Substitutions in a nanobody against threonylcarbamoyl-AMP synthase

The target was threonylcarbamoyl-AMP synthase from Gammaproteobacteria, an enzyme of tRNA modification, and the binder was a 118-residue nanobody. All structures and effects on binding described here were computed, and none was measured. Residues are numbered sequentially along each chain, without an antibody numbering scheme.

Target sequence: MDKQLIQQAADTLKQGGVIAYPTEAVWGLGCDPHNTKAMEQLLSLKSRDPAKGVILIAASYEQVLPYMDSSFMEGLSHEKKLQLTHTWPGPNTWLVPPSDKVQALIKGQHPLVAMRVTAHPLVRALCEAFGGPIVSTSANPAGEAPALSEEDIHTYFDDRLDFVLSGELGGLGQPSTIRNLLTGETLRP

Starting design: QVQLQESGGGLVQAGGSLRLSCAGSGRFTDDDYIAWFRQAPGKEREFVSSIFWSDGITVYRDSVKGRFTIARDNAANAVYLQMNSLKPEDTAVYYCAADPYPDDYKYWGQGTQVTVSS

This is the structural model for those sequences.
């Protein structure tokens, strides 16, 4: 892993830039989840439906915990908390009641926020250098397949991104599961 | 796995109306967003409007607000886009798309042509 490139990507995020980076299965677009202008730029690049929101991806449970509703988490059964913490780090996205740290554009019109603690080494290092979770959504314009390579990123976005963090996709390319922590329902196995 | 079929496109004079329909081969679920996108020749596909199947909450691009209305019909398992006060710049292929939150739109229809003549 190139620590200098990771630090450059993290610095770009802190400055309100939009970056591309590889994840477990596909390339993602990301930005600072607290920067509304960066979020608007990211959504514009994708022509993404703002109602759907995006995912928060992080290096650790500790990074995402402040974004969870504290009253809900305090009342969560030990068994359900173990379900969450035993699937992370890993390819499991959870829909969680949000704290007030989650800005509206992150969750869109949905009452819950999507989050994942990734096992991908490059993304973990990026989130650690950034100091918190970052936005994650597939790197493609509307109607196009997600980018699978850095070459796809340049084809789709040309010079419109502030940084491209070079690296390899993780694993065998299975999409993450999606589970609802509030209801216990699995949306995508 | 879900197949989407658009219908209702055609040629219309400026100021006219059209109603697009999107039918799914399987039932839409409470977690589904269903959306209309459009693509004019030589342009990128752009978001037009969406509806969340569970609660019926809608979103519109600014340029169509007040002219277009998206609605769901649970009994018919369909979503409609009522397009009023059509302008030549609304000319495009209109696509229906669906996917559960929080994914990007995975399922797309074949598209239906809307042509608005001046």
């Amino acid at each position: 892993m190139d620590k200098q490139l990771i630090q450059q990507a993290a610095d770009t995020l802190k400055q309100g830039g939009v970056i591309a980076y590889p994840t477990e299965a596909v390339w993602g677009l990301g930005c600072d989840p607290h920067n509304t202008k960066a979020m608007e730029q990211l959504l514009s690049l994708k022509s993404r439906d703002p109602a759907k929101g995006v995912i928060l991806i992080a290096a650790s449970y500790e990074q995402v915990l402040p974004y969870m509703d504290s009253s809900f988490m305090e009342g969560l059964s030990h068994e359900k908390k173990l379900q969450l913490t035993h699937t992370w780090p890993g390819p499991n996205t959870w829909l969680v009641p949000p704290s007030d740290k989650v800005q509206a554009l992150i969750k869109g019109q949905h009452p819950l926020v999507a989050m994942r603690v990734t096992a991908h080494p490059l993304v973990r290092a990026l989130c650690e250098a950034f100091g918190g979770p970052i936005v994650s959504t597939s790197a493609n314009p509307a109607g196009e397949a997600p980018a699978l390579s850095e070459e796809d990123i340049h084809t789709y976005f040309d010079d419109r991104l502030d940084f491209v963090l070079s690296g390899e996709l993780g694993g065998l390319g299975q999409p993450s599961t999606i589970r609802n922590l509030l209801t216990g329902e699995t949306l995508r196995p | 796995q879900v197949q989407l079929q658009e219908s209702g496109g055609g040629l219309v004079q400026a100021g006219g109306s059209l109603r697009l329909s999107c039918a799914g081969s399987g039932r839409f679920t409470d977690d589904d967003y269903i959306a209309w996108f459009r693509q004019a020749p030589g342009k990128e596909r752009e978001f037009v409007s969406s509806i969340f199947w569970s609660d019926g909450i809608t979103v519109y691009r600014d340029s169509v607000k007040g002219r277009f209305t998206i609605a769901r019909d649970n009994a018919a398992n369909a979503v409609y886009l009522q397009m009023n006060s059509l302008k030549p710049e609304d000319t495009a292929v209109y696509y229906c798309a669906a996917d559960p939150y929080p994914d990007d739109y995975k399922y797309w229809g074949q598209g239906t042509q809307v042509t608005v003549s001046s």

In the starting model, the nanobody wrapped around the target's K46–K52 stretch. From CDR3, D104 formed salt bridges with target K46 and R48, D103 paired with target R188, and P102 rested among target I55, L95, A114 and I178. Binder Y101 lay against target K52, L95 and H110. Binder Y33, F47, S50, V59 and Y105 surrounded target D49–K52, while framework residues F37, R45 and W108 covered target A142 and G143. Each variant was made from the baseline, meaning the best design up to that point, and compared with it.

1. D99F/Y101F was predicted to reduce binding sharply. In CDR3, D99 had made a backbone hydrogen bond to target K52, and Y101 had hydrogen-bonded to the backbone of target L112. The variant could not be placed reliably on the target. It exchanged a small acid for a bulky ring and removed the tyrosine hydroxyl, and either change may have unsettled the loop.

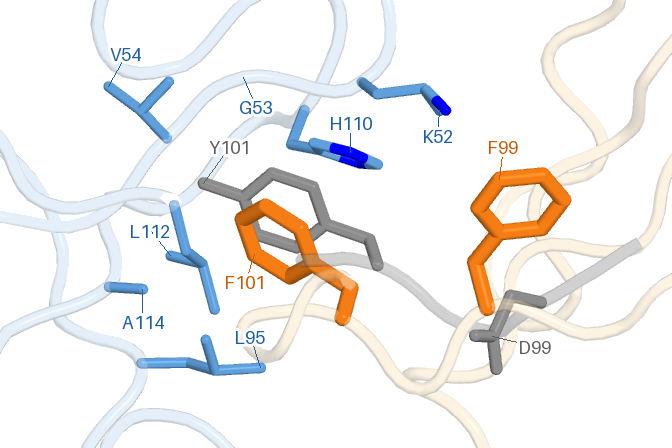
D99F and Y101F near target K52, L95, H110 and L112, with old side chains in gray, new ones in orange and target residues in blue. Throughout, dashed lines are the polar contacts of just the one model drawn; some don't hold up in repeat predictions, and the text doesn't count them.

2. Between the baseline and the Y105E variant, the baseline was by far the better predicted binder. Y105, in CDR3, had lain against target D49 and K52 and hydrogen-bonded to D49. No dependable model of the new complex emerged. Glutamate probably suited the site poorly because it removed the ring and brought a negative charge toward the target's aspartate.

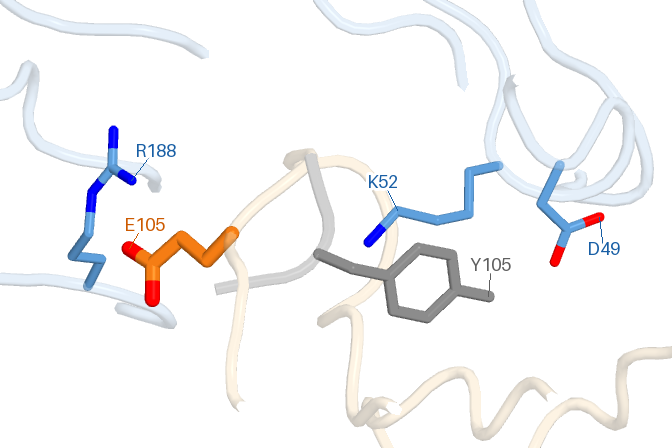
Y105E laid onto the baseline's pose, with target D49, K52 and R188.

3. The complex bearing D99E was expected to be much looser than the baseline's, and its geometry was uncertain. Binder D99 had bonded to target K52 through its backbone, which glutamate could also do, so the contacts did not explain the loss. One possibility is that the short side chain helped shape CDR3.

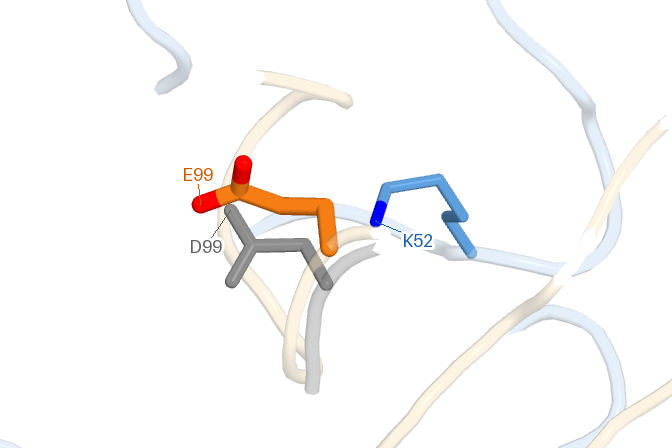
D99E beside target K52.

4. Y33N, in CDR1, weakened predicted binding greatly. The tyrosine had covered target A51 and K52 and hydrogen-bonded to the A51 backbone, whereas the variant had no well-defined binding position. Asparagine can form hydrogen bonds too, but it probably lacked the reach and broad surface of the ring.

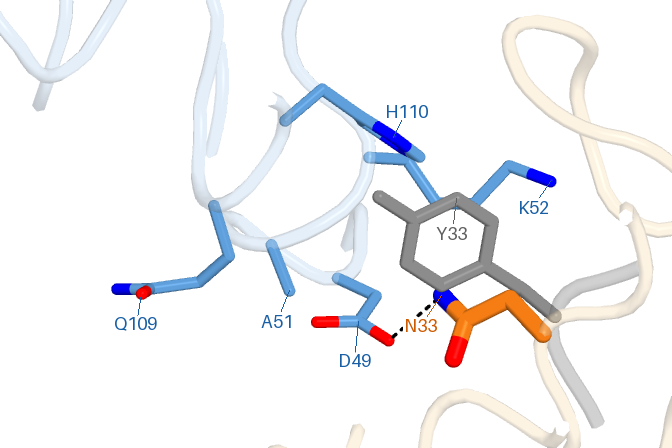
Y33N with target D49, A51, K52, Q109 and H110.

5. Given the baseline and Y33G, the prediction favored the baseline. Glycine removed the whole side chain that had met target A51 and K52, and the binder's placement was again unreliable. The drop was less severe than with asparagine, for no evident reason, but both results suggested that a ring was useful here.

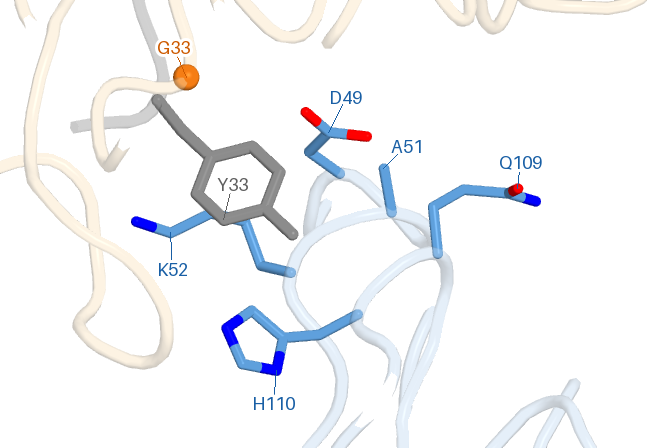
Y33G with target D49, A51, K52, Q109 and H110.

6. With V59L/Y101F, the modelled complex was far looser than the baseline's. V59, in CDR2, had fitted against target P50 and A51, and Y101 had reached the backbone of target L112 with its hydroxyl. Leucine may have crowded the first site, and phenylalanine could not make that bond at the second. Without a trustworthy structure, the two effects could not be separated.

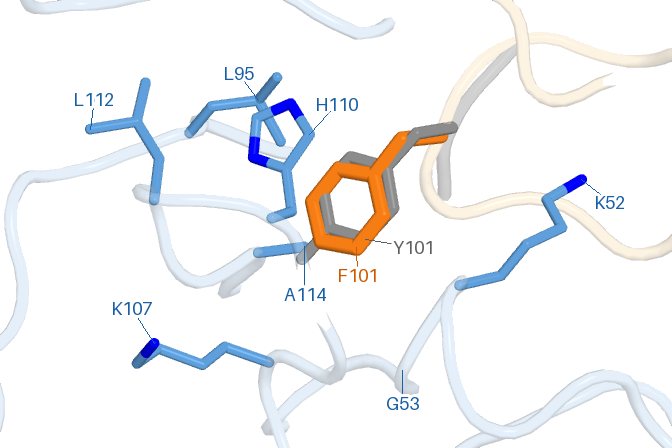
Y101F with target K52, L95, H110 and L112.

7. S50R/Y101D was computed to reduce binding severely and gave no clear binding arrangement. S50, in CDR2, had hydrogen-bonded to target D49. Arginine offered a complementary charge, but may have been too long for a space that held serine. Aspartate at 101 also put a charge where a ring had touched the nonpolar target L95, so either substitution could have been responsible.

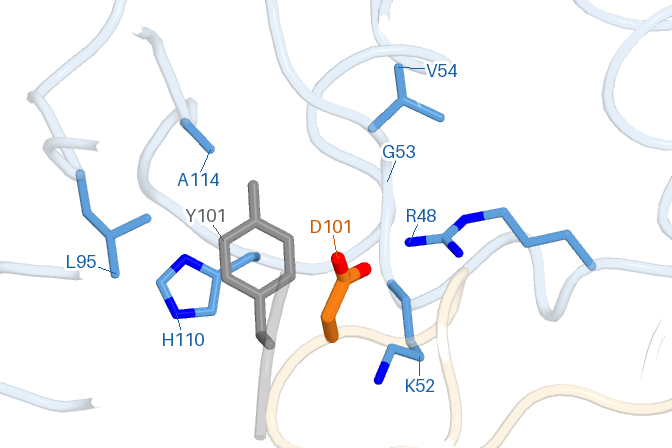
Y101D laid onto the baseline's pose, with target K52, L95, H110 and A114.

8. Of the baseline and Y101L/D103W, the much stronger predicted binder was the baseline. Binder D103 had made a salt bridge with target R188 and a backbone hydrogen bond to target K52. Tryptophan removed the charge and added bulk, while leucine could not reproduce Y101's bond to target L112. The variant's position was unresolved, leaving the share of each substitution unknown.

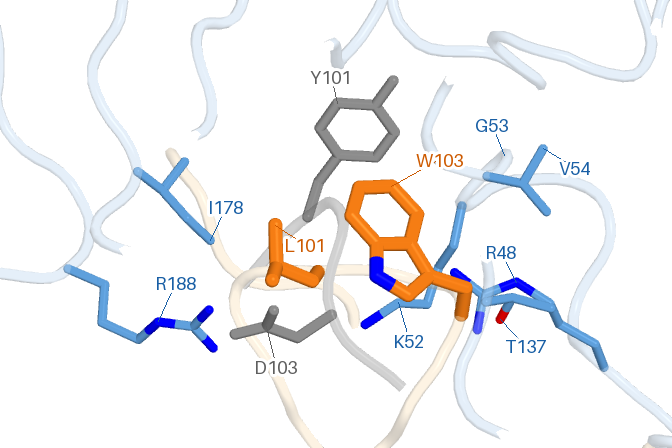
Y101L and D103W laid onto the baseline's pose, with target R48, K52, I178 and R188.

9. The Y105I complex was predicted to be much looser than the baseline's and could not be modelled with confidence. Unlike glutamate, isoleucine brought no charge toward target D49, so repulsion alone could not account for both results. Both replacements lacked the tyrosine's flat ring and its hydroxyl, which probably suited target D49 and K52 together.

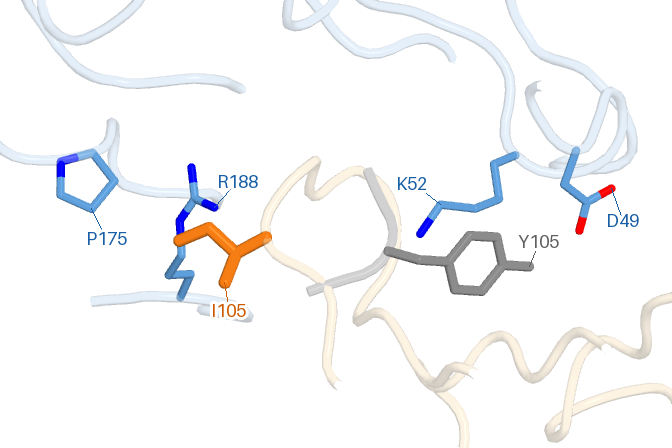
Y105I laid onto the baseline's pose, with target D49, K52, P175 and R188.

10. T29S, in CDR1, was predicted to enhance binding. Neither threonine nor serine made a lasting contact with the target, so the contacts offered no explanation. Losing a methyl group may have changed how the loop settled. This variant became the baseline, and S29 was carried forward.

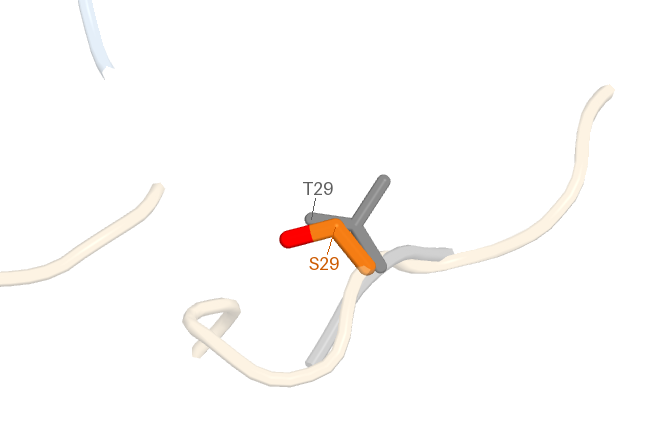
T29S, with no target residue near enough to be drawn.

11. Between the new baseline and I57T/Y101F, the baseline was the better modelled binder. Position 57, in CDR2, only grazed target Q109 with either side chain. Y101 had lain against target K52, L95, H110 and A114 and bonded to the L112 backbone, whereas F101 merely brushed target K52, I178 and L187. The hydroxyl may have helped hold a ring in place here, although a contribution from I57T could not be excluded.

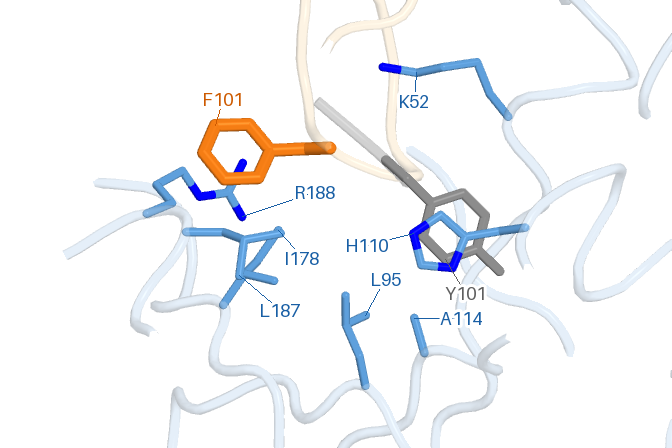
Y101F with target K52, L95, H110, I178 and L187.

12. The complex bearing Y33F/Y101P was predicted to be far tighter than the baseline's. F33 lost the hydrogen bond to target A51 but kept touching A51 and K52 and now also met target Q109 and H110. P101 gave up the tyrosine's wider contacts, retaining H110. Elsewhere, binder D31 gained a hydrogen bond to target H110, binder F47 a backbone hydrogen bond to target S47, and binder F52 a contact with target P111. A compact proline between P100 and P102 may have stiffened CDR3 and let the other loops settle closer, but neither substitution was tested alone. Both joined S29 in the baseline.

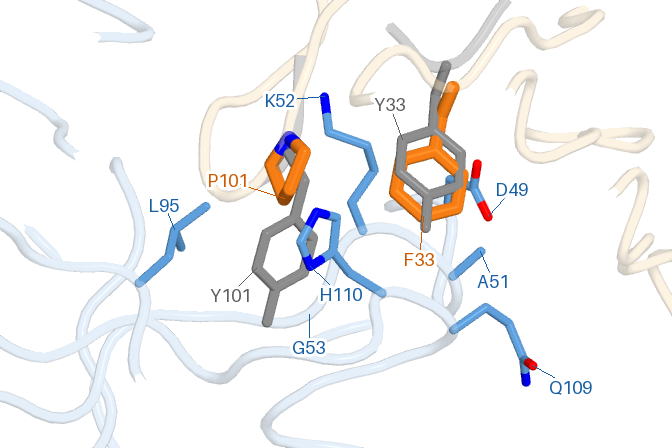
Y33F and Y101P with target A51, K52, L95, Q109 and H110.

13. Y105E, made again on this baseline, reduced predicted binding sharply and left the binder without a reliable position. Y105 had still been lying against target D49 and K52 and bonding to D49. The preference for tyrosine evidently survived the changes nearby.

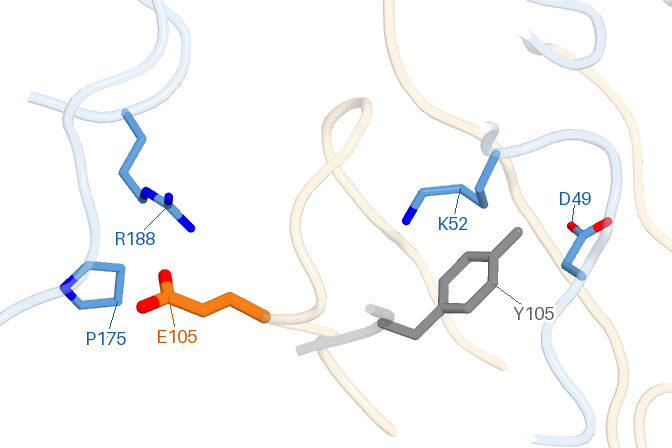
Y105E laid onto the baseline's pose, with target D49, K52, P175 and R188.

14. Of the baseline and F33Y/A35S, the baseline was expected to bind far better. In CDR1, F33 had touched target A51, K52, Q109 and H110, while A35 had only skimmed target D49. Each substitution added a hydroxyl, and no convincing complex resulted. Tyrosine had been accommodated at 33 in the starting design, so it may have fitted poorly alongside P101, or S35 may have caused the loss.

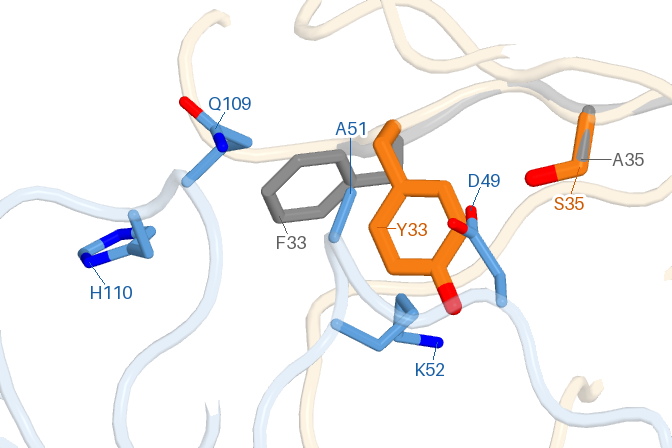
F33Y and A35S laid onto the baseline's pose, with target D49, A51, K52, Q109 and H110.

15. With F52L/P101F, the computed complex was much looser than the baseline's. Binder F52, in CDR2, had rested on target H110 and P111, but leucine kept no steady contact. F101 touched target K52 and L95 as well as H110, while binder F47 lost its backbone bond to target S47. Wider contact at 101 apparently did not make up for losing the CDR2 ring, the proline, or both.

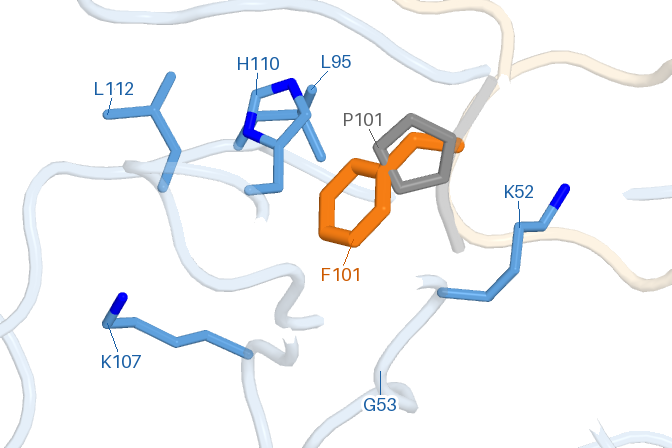
P101F with target K52, L95, H110 and L112.

16. S50N/F52I was predicted to weaken binding greatly. In CDR2, N50 kept the hydrogen bond to target D49 and pressed against it, but I52 lost target H110 and P111 and only grazed Q109. Although binder P101 gained contact with target K52, binder D31 lost target H110 and L187, and binder F33 lost H110 too. Together with the preceding variant, this suggested that a ring at 52 helped hold the binder against H110, though neither variant isolated that position.

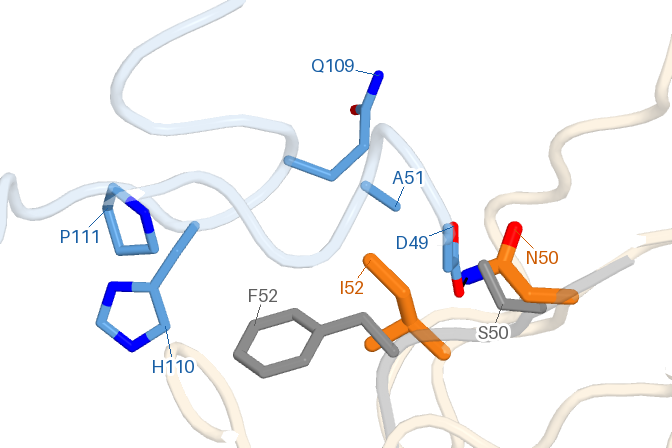
S50N and F52I with target D49, Q109, H110 and P111.

17. Given the baseline and D104S, the prediction favored the baseline. D104, in CDR3, had formed salt bridges with target K46 and R48 and hydrogen bonds with target S138 and N140. Serine hydrogen-bonded to K46 and S138 and, through its backbone, to target K52. Binder D99 and D103 picked up salt bridges to target K52 and K46, respectively, and D103 gained a backbone bond to target G53. However, binder F47 and P102 lost their backbone bonds to target S47 and R48, and binder V59 left target A51. The rearrangement apparently only partly replaced a well-placed carboxylate.

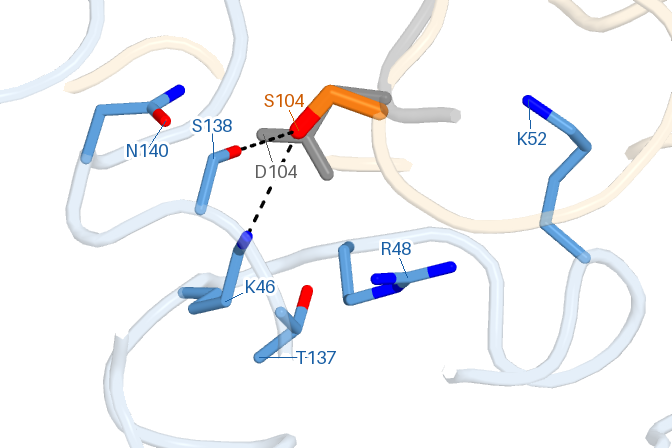
D104S with target K46, R48, K52, S138 and N140.

The best design overall was variant 12, which carried T29S/Y33F/Y101P. It was predicted to bind far better than the starting design, with moderate confidence in its modelled interface.

Final design: QVQLQESGGGLVQAGGSLRLSCAGSGRFSDDDFIAWFRQAPGKEREFVSSIFWSDGITVYRDSVKGRFTIARDNAANAVYLQMNSLKPEDTAVYYCAADPPPDDYKYWGQGTQVTVSS

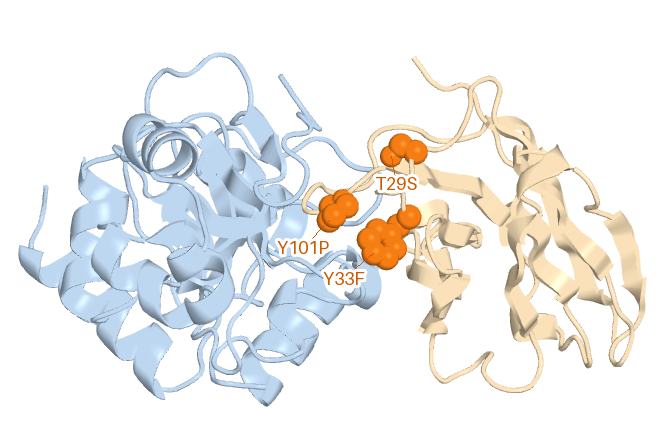
The whole final complex, with the target in pale blue, the binder in pale orange and the side chains that differ from the start as orange spheres.

Against this target, the predictions favored an acidic CDR3, with D104 facing target K46 and R48 and, on less direct evidence, D103 facing target R188. They favored tyrosine at binder position 105, against target D49 and K52, and aromatic rings at binder positions 33 and 52, around target A51, K52, H110 and P111. The best combination paired F33 with a compact proline at 101 and kept serine at 29, away from the interface. Binder P102, among the target's nonpolar V54, I55, A114 and I178, and the framework contacts also carried the modelled interface but were never varied. Binder S50 and V59 suited target D49–A51, although larger replacements were tried only in pairs. The changes to avoid, by these predictions, were removing the rings at 33, 52 or 105, neutralizing D104, and lengthening D99 even with its charge preserved.